Fitting a minibinder to the plant protein MOJ10-14

How can a small helical protein cover a surface that is greasy in some places and charged in others? The largely helical site on MOJ10-14 mixes aliphatic and aromatic side chains with acids and bases, and burying the former must not strand the latter without water or a partner. All structures and outcomes here are a model's predictions, plausible but never measured.

Target sequence: MAMAISSGIPQTLPFSSMLSRDQLFHLFNRFSQLTSLSDVKKRIADAVRDDNQEAVAVTTAIQEEIFSEMGVDAGFGISCLGKVSSYYENDHELMVHFYKFVAMEEMACDEAELEPDDFAEKMNNQQKLHDKQLEMLQHMRKLHSYDQSAILEKLHQQLESVEFDSSASILSSEEIQEIVQRTSPTSV

Starting binder, 65 residues in three helices: MSKKELLRRIFRLVVNFGQEPILLDDDKDREVLKEFLKKFASKIKGDEFKNMTFDELMEEWFKVR

Here is the predicted structure of the unmutated complex.
Amino acid sequence: MAMAISSGIPQTLPFSSMLSRDQLFHLFNRFSQLTSLSDVKKRIADAVRDDNQEAVAVTTAIQEEIFSEMGVDAGFGISCLGKVSSYYENDHELMVHFYKFVAMEEMACDEAELEPDDFAEKMNNQQKLHDKQLEMLQHMRKLHSYDQSAILEKLHQQLESVEFDSSASILSSEEIQEIVQRTSPTSV
Amino acid sequence: MSKKELLRRIFRLVVNFGQEPILLDDDKDREVLKEFLKKFASKIKGDEFKNMTFDELMEEWFKVR
Repeated sequence: MAMAISSGIPQTLPFSSMLSRDQLFHLFNRFSQLTSLSDVKKRIADAVRDDNQEAVAVTTAIQEEIFSEMGVDAGFGISCLGKVSSYYENDHELMVHFYKFVAMEEMACDEAELEPDDFAEKMNNQQKLHDKQLEMLQHMRKLHSYDQSAILEKLHQQLESVEFDSSASILSSEEIQEIVQRTSPTSV
Repeated sequence: MSKKELLRRIFRLVVNFGQEPILLDDDKDREVLKEFLKKFASKIKGDEFKNMTFDELMEEWFKVR
């Protein structure tokens, strides 16, 4: 029955299936703050080097510690992260920050696991890819939905052929124009 | 390639496009990204991911990371 309010008041609200928006933003901001600190970077690196741990095990532990600071059960908090996209898909500001949070975790792991020169090279290559992806998205936003669908299908075919290597997640302006001409009769 | 590595590659693509601030400026860009990500999810149909939705793949990633 959906009318739990009329049935009485539990001592806690254990029936909440998801963290609130404010709790999620707090996690994202706190995690960003902590992973920028040299002591935290050293903690992650030492665990990888000295204890043979996966870096993501350490970043997950940091997230559990943040939940505990918030008075949130750590297991419940971690379980919510996989459900953020389904609960908050229409909260576009939250979703952009959620993906940034995931990217920051990946970067913290890479920094702990890679030699400094290899890490710097990876960050540079990711920035170049990001710039090209943004150019492609800005071009696509100006196209008719029919053309956007054709471009997305081509991108998907390209990515599938290389087992989803992210270097194949772009199309040049010339490739986009070829697709638009082939799928959209322009001489009517 | 392992199930975990394939999930990581797809998740990386989702993250790369999903973190873009331009998505806050225009609903059309969000719809393009959503269609793009759904096509990825539909193509992760190896035996281990057959019939999983995008949301189920996201939840799976956080279980195995």

Each mutant is made from, and compared with, the best design so far, called the incumbent. Swaps are always in the binder, and residues of the target are marked as such.

Problem: Determine whether V15Y/M58S/R65H retains, exceeds or falls short of the starting design's predicted binding.

Solution: It falls far short. At the binder's tail, R65 forms a salt bridge with target E105 and a hydrogen bond to target Q63. The shorter, mostly neutral histidine hydrogen-bonds to E105 but loses both original links. In helix 3, S58 gives up packing on target F98, while Y15 in helix 1 picks it up. The blame cannot be divided.

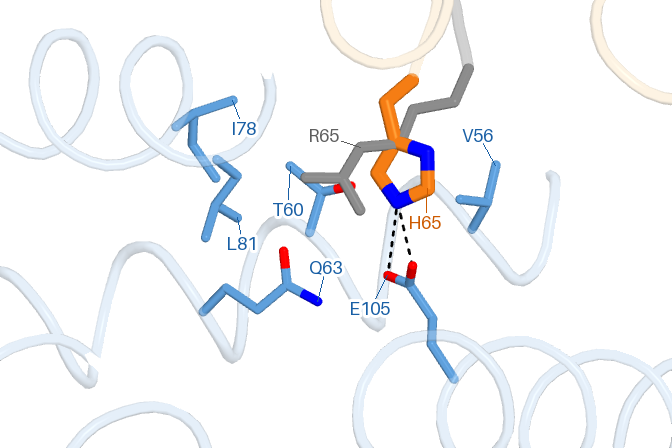
R65H near target Q63 and E105, with the old side chain gray, the new one orange and target residues blue. Dashes in these pictures mark polar contacts in a single prediction; the text goes by what most predictions agree on, which may be fewer bonds.

Problem: Is predicted binding worse or better with R30V/F36V/F40Y?

Solution: Worse. All three sit in helix 2. V30 loses the arginine's contact with target H92. V36 still reaches target L152, as Y40 does target L159, but valine offers less surface and tyrosine brings a hydroxyl to a greasy patch. Either could cost something.

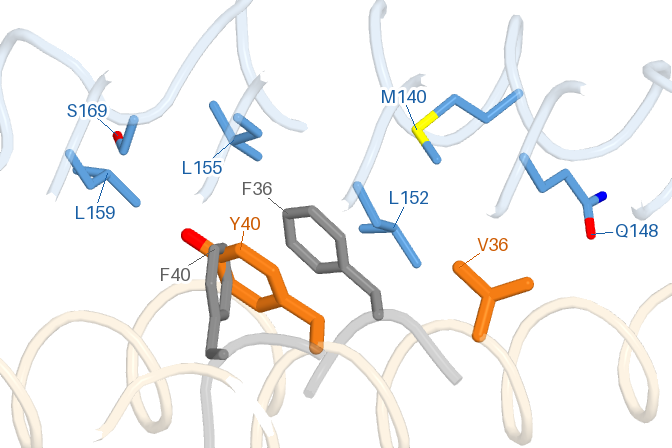
F40Y and F36V near target L152 and L159, with the old binder laid onto the new pose.

Problem: Predicted gain, loss or no change from R30T/V32F/K43S?

Solution: No real change. Where V32 only grazes the target, phenylalanine rests against its L137, M140, R141 and Q148. T30 largely withdraws from target H92, and S43 stays on target H156. Added contact need not bring a net benefit.

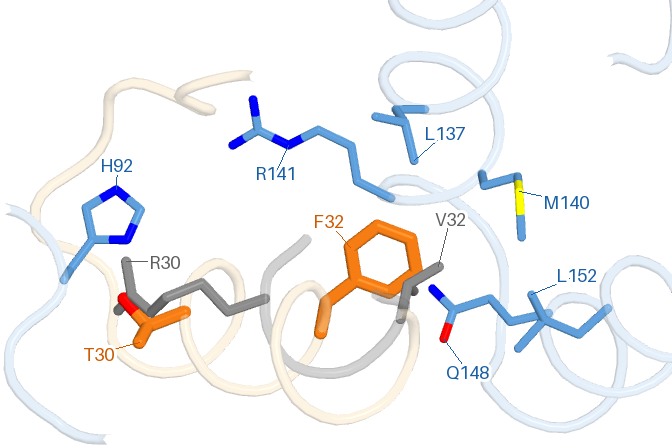
V32F and R30T with target H92, L137, M140 and R141.

Problem: Is predicted binding lower or higher after V14W/K34S/R65W?

Solution: Much lower, and the model cannot place the binder with confidence. Tryptophan at 65 cannot supply a charge for target E105, and at 14 it may crowd target Y99, where valine fits. K34 has little contact to lose. Without a reliable structure, these explanations are tentative.

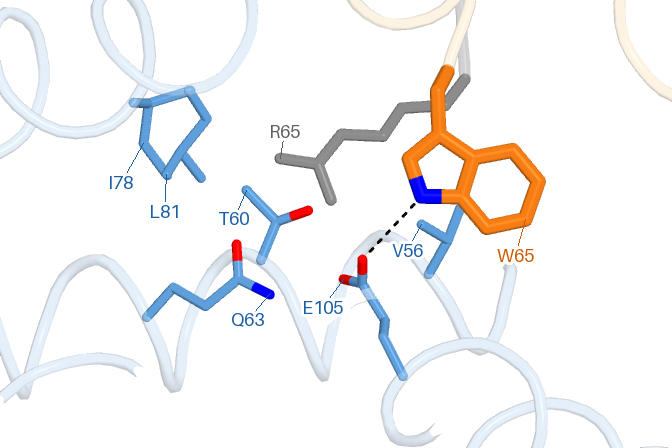
R65W near target V56, Q63 and E105.

Problem: Determine whether R9K/F17W/V32E retains, exceeds or falls short of the incumbent's predicted binding.

Solution: It exceeds it and becomes the incumbent. E32 turns a nearly idle position into a salt bridge with target R141, which binder D29 already engages in the starting design. In helix 1, W17 keeps target Q133 but leaves M136, and K9 stays on target F164 without arginine's hydrogen bond to the target E163 backbone. The new charge pair is a plausible cause, though it is not isolated.

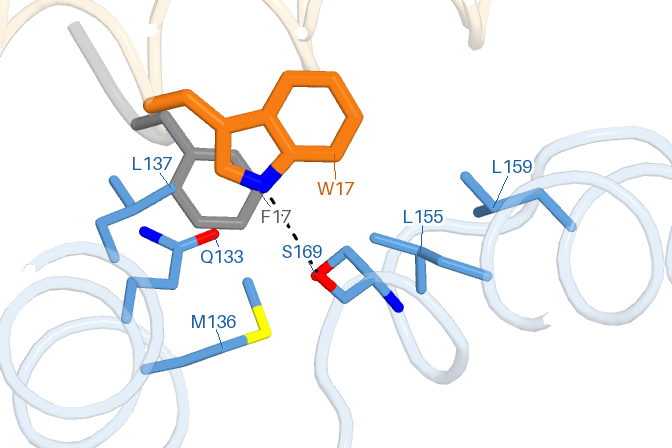
F17W among target Q133, M136 and L155.

Problem: Is binding expected to be worse or better with G18M/I22L/G46K?

Solution: Better, so these swaps carry forward. Two glycines gain side chains that reach aromatic rings: M18 in helix 1 meets target Y99, and K46 in a loop meets target F164. L22 keeps isoleucine's contacts with target V96 and Y99, adds M95 and H92, and hydrogen-bonds to H92 through its backbone. Fuller coverage of nonpolar surface probably helps.

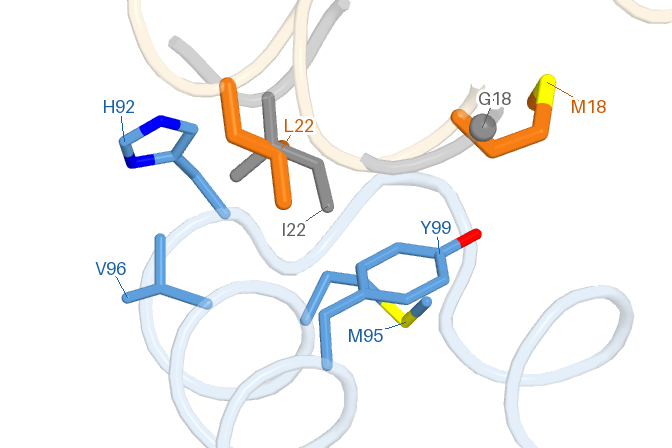
I22L and G18M against target H92, M95, V96 and Y99.

Problem: Predicted gain, loss or no change from R30Y/R65S?

Solution: A large loss, with no trustworthy placement of the binder. Serine is too short and uncharged to replace R65, which by now links target T60, Q63 and E105. That seems the likelier cause, although R30Y also alters the residue facing target H92.

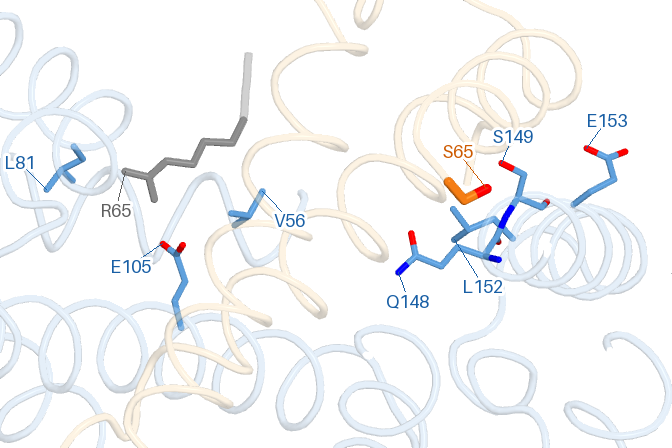
R65S laid onto the earlier design's pose, with target V56, L81 and E105.

Problem: Is computed binding lower or higher after R30I/E31D?

Solution: Lower. I30 still rests on target H92, and D31 adds a hydrogen bond to it, so the local contacts do not explain the result. Farther away, binder R8 loses a salt bridge to target E113.

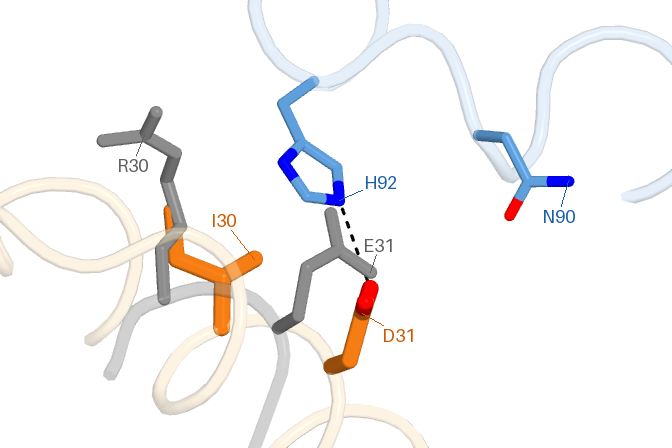
R30I and E31D beside target N90 and H92.

Problem: Determine whether M1E/R65V retains, exceeds or falls short of the incumbent's predicted binding.

Solution: It falls far short, and no dependable complex emerges. Valine's side chain can make none of R65's polar links. M1E also puts an acid where methionine lies against target E163, inviting repulsion.

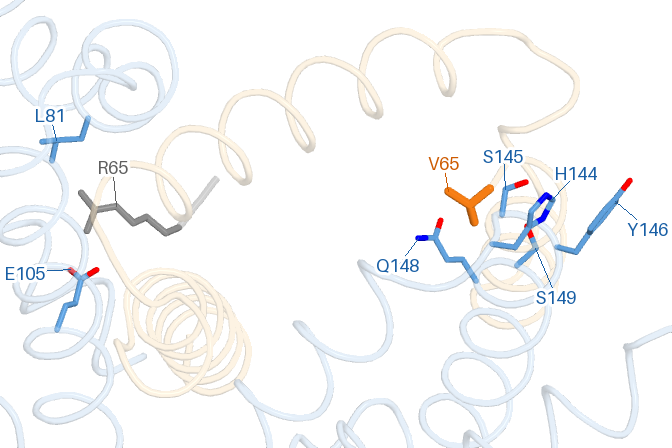
R65V laid onto the earlier design's pose, with target L81 and E105.

Problem: Is predicted binding worse or better with E20D/M58F?

Solution: Worse. Aspartate, one carbon shorter, loses E20's hydrogen bonds to target H130 and Q133. F58 keeps target F98 and adds S85 and Y99, yet a rigid ring may suit this spot less than flexible methionine.

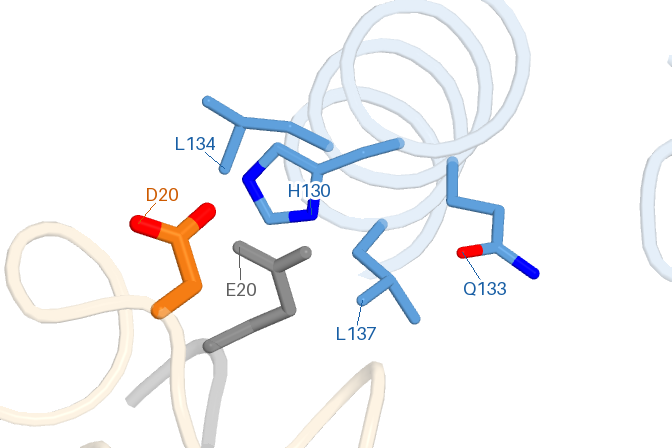
E20D near target H130, Q133 and L134.

Problem: Predicted gain, loss or no change from E32V/F36R/M58I?

Solution: Loss. V32 gives up the salt bridge to target R141. R36 leaves target M140 for hydrogen bonds with the polar S145 and Q148, and branched I58 scarcely reaches target F98. Each swap removes something potentially useful.

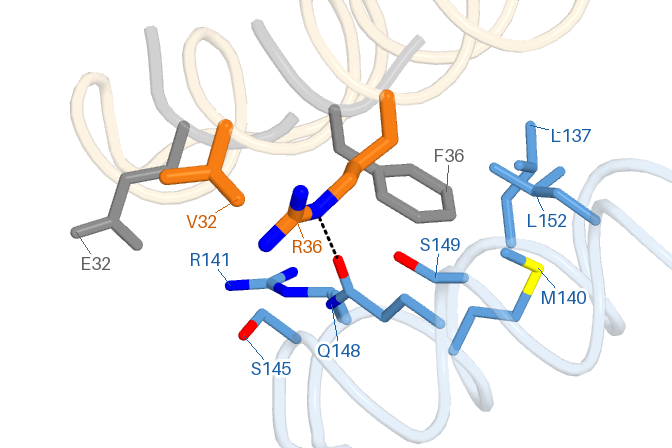
F36R and E32V around target M140, R141, S145 and Q148.

Problem: Is modelled binding lower or higher after R30S/F54Y/W61F?

Solution: Much lower. S30 trades target H92 for a hydrogen bond to target R141. In helix 3, Y54 hydrogen-bonds to target Y99 and F61 meets target V102. These contacts do not explain the drop, though the aromatic swaps might disturb the binder's own packing.

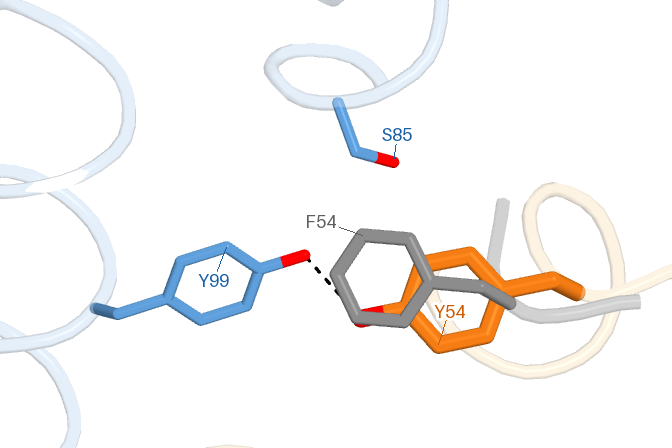
F54Y beside target S85 and Y99.

Problem: Determine whether E32D/K34R/K38Q retains, exceeds or falls short of the incumbent's predicted binding.

Solution: It falls short. D32 touches target R141 but no longer forms the salt bridge. R34 loses lysine's hydrogen bond to the target E89 backbone, and neutral Q38 loses a salt bridge to that same residue. Even conservative swaps can miss a partner when reach or charge changes.

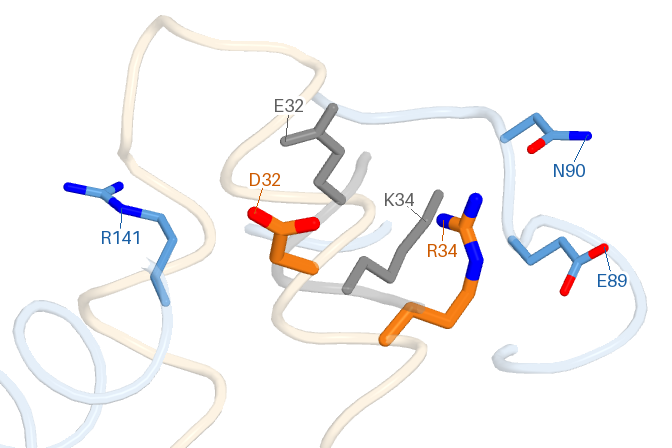
K34R and E32D with target E89 and R141.

Problem: Is binding expected to be worse or better with Q19L/F36R?

Solution: Worse. L19 extends helix 1's contact from target Y99 to V96 and K100. R36 again abandons target M140, this time hydrogen-bonding to target S149. Since both F36R mutants do worse, a polar link may be poor payment for the ring's packing.

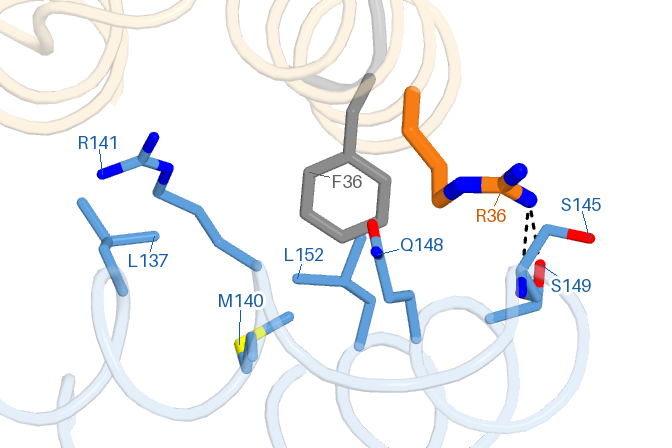
F36R near target M140, Q148, S149 and L152.

Problem: Predicted gain, loss or no change from L13V/P21I?

Solution: Gain, giving a new incumbent. The smaller V13 keeps target L159 and reaches target S169, while nearby binder W17 now packs against S169 and hydrogen-bonds to its backbone. Valine may make room for this. I21 only brushes target L137, but replacing proline could ease strain in helix 1.

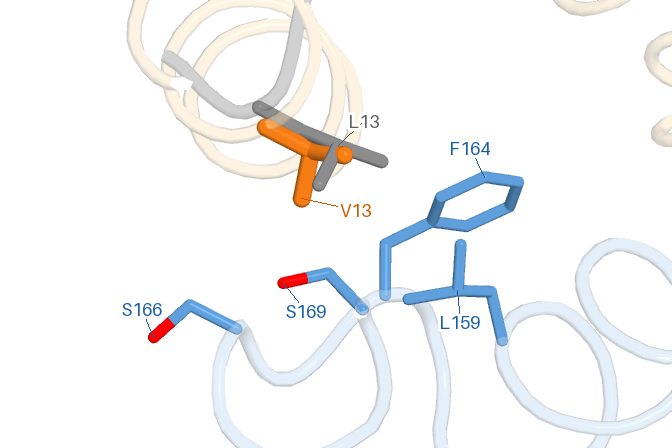
L13V near target L159, F164 and S169.

Problem: Is predicted binding lower or higher after R12K/E20V/F54Y?

Solution: Lower. K12 loses arginine's salt bridges to target E106 and D110 while remaining near the positive target K122, probably a poor exchange. V20 replaces a hydrogen bond to target H130 with broader packing, and Y54 again hydrogen-bonds to target Y99.

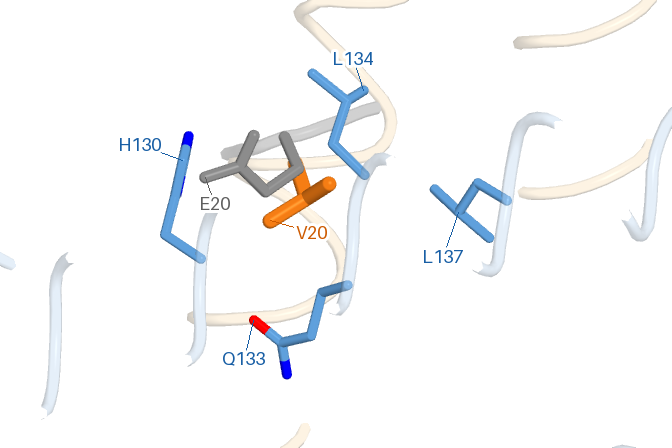
E20V near target H130, Q133 and L134.

Problem: Determine whether N16W/M18Y/R30V retains, exceeds or falls short of the incumbent's predicted binding.

Solution: It falls far short. W16 hydrogen-bonds to target Q133, but its neighbour W17 loses that residue, suggesting crowding. Y18 stays on target Y99, and V30 again leaves target H92.

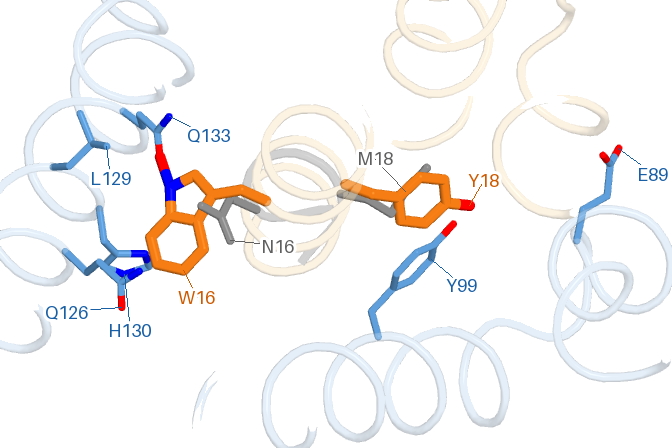
N16W and M18Y with target Y99, H130 and Q133.

Problem: Is predicted binding worse or better with E20V/F40R?

Solution: Neither; it is about the same, and the incumbent stays. V20 spreads over target H130, Q133, L134 and L137. R40 leaves the target's nonpolar L152, L155, L159 and F164 but meets its E153 and hydrogen-bonds to H156. The effects may cancel, so neither original side chain looks indispensable.

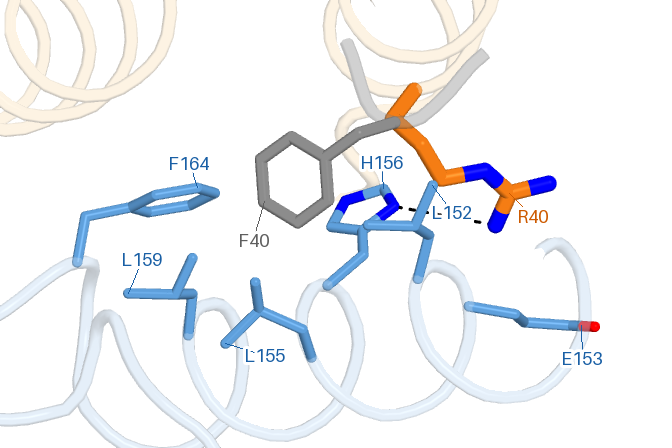
F40R near target L152, E153, H156 and L159.

The best design overall is the incumbent that L13V/P21I produces. It carries R9K/L13V/F17W/G18M/P21I/I22L/V32E/G46K, has a confidently modelled interface, and is predicted to bind far better than the start.

Final sequence: MSKKELLRKIFRVVVNWMQEILLLDDDKDREELKEFLKKFASKIKKDEFKNMTFDELMEEWFKVR

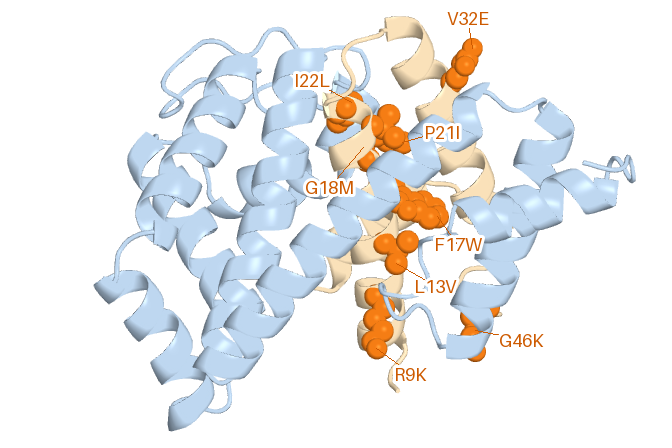
The final complex, with the target pale blue, the binder pale orange and the side chains that differ from the start as orange spheres.

What does this target want? The predictions favor nonpolar side chains over its M95, V96, F98, Y99 and V102, supplied by binder V15, M18, L22, M58 and F62. On the other side, they favor V13 and W17 near target L159 and S169, and phenylalanine at 36 against target M140 and L152.

They also favor long, complementary charges: binder R65 for target E105, R8 and R12 for target E106 and D110, K38 for target E89, and acids at 29 and 32 near target R141, although E32's bridge does not persist in the final model. Positions 20 and 40 appear more negotiable.

Above all, the predictions argue against replacing R65, since every mutant that does so fares far worse. They also discourage replacing M58 or F36, shortening E32, and adding bulk at 14 or 16. Because swaps always come in groups, each preference remains an inference.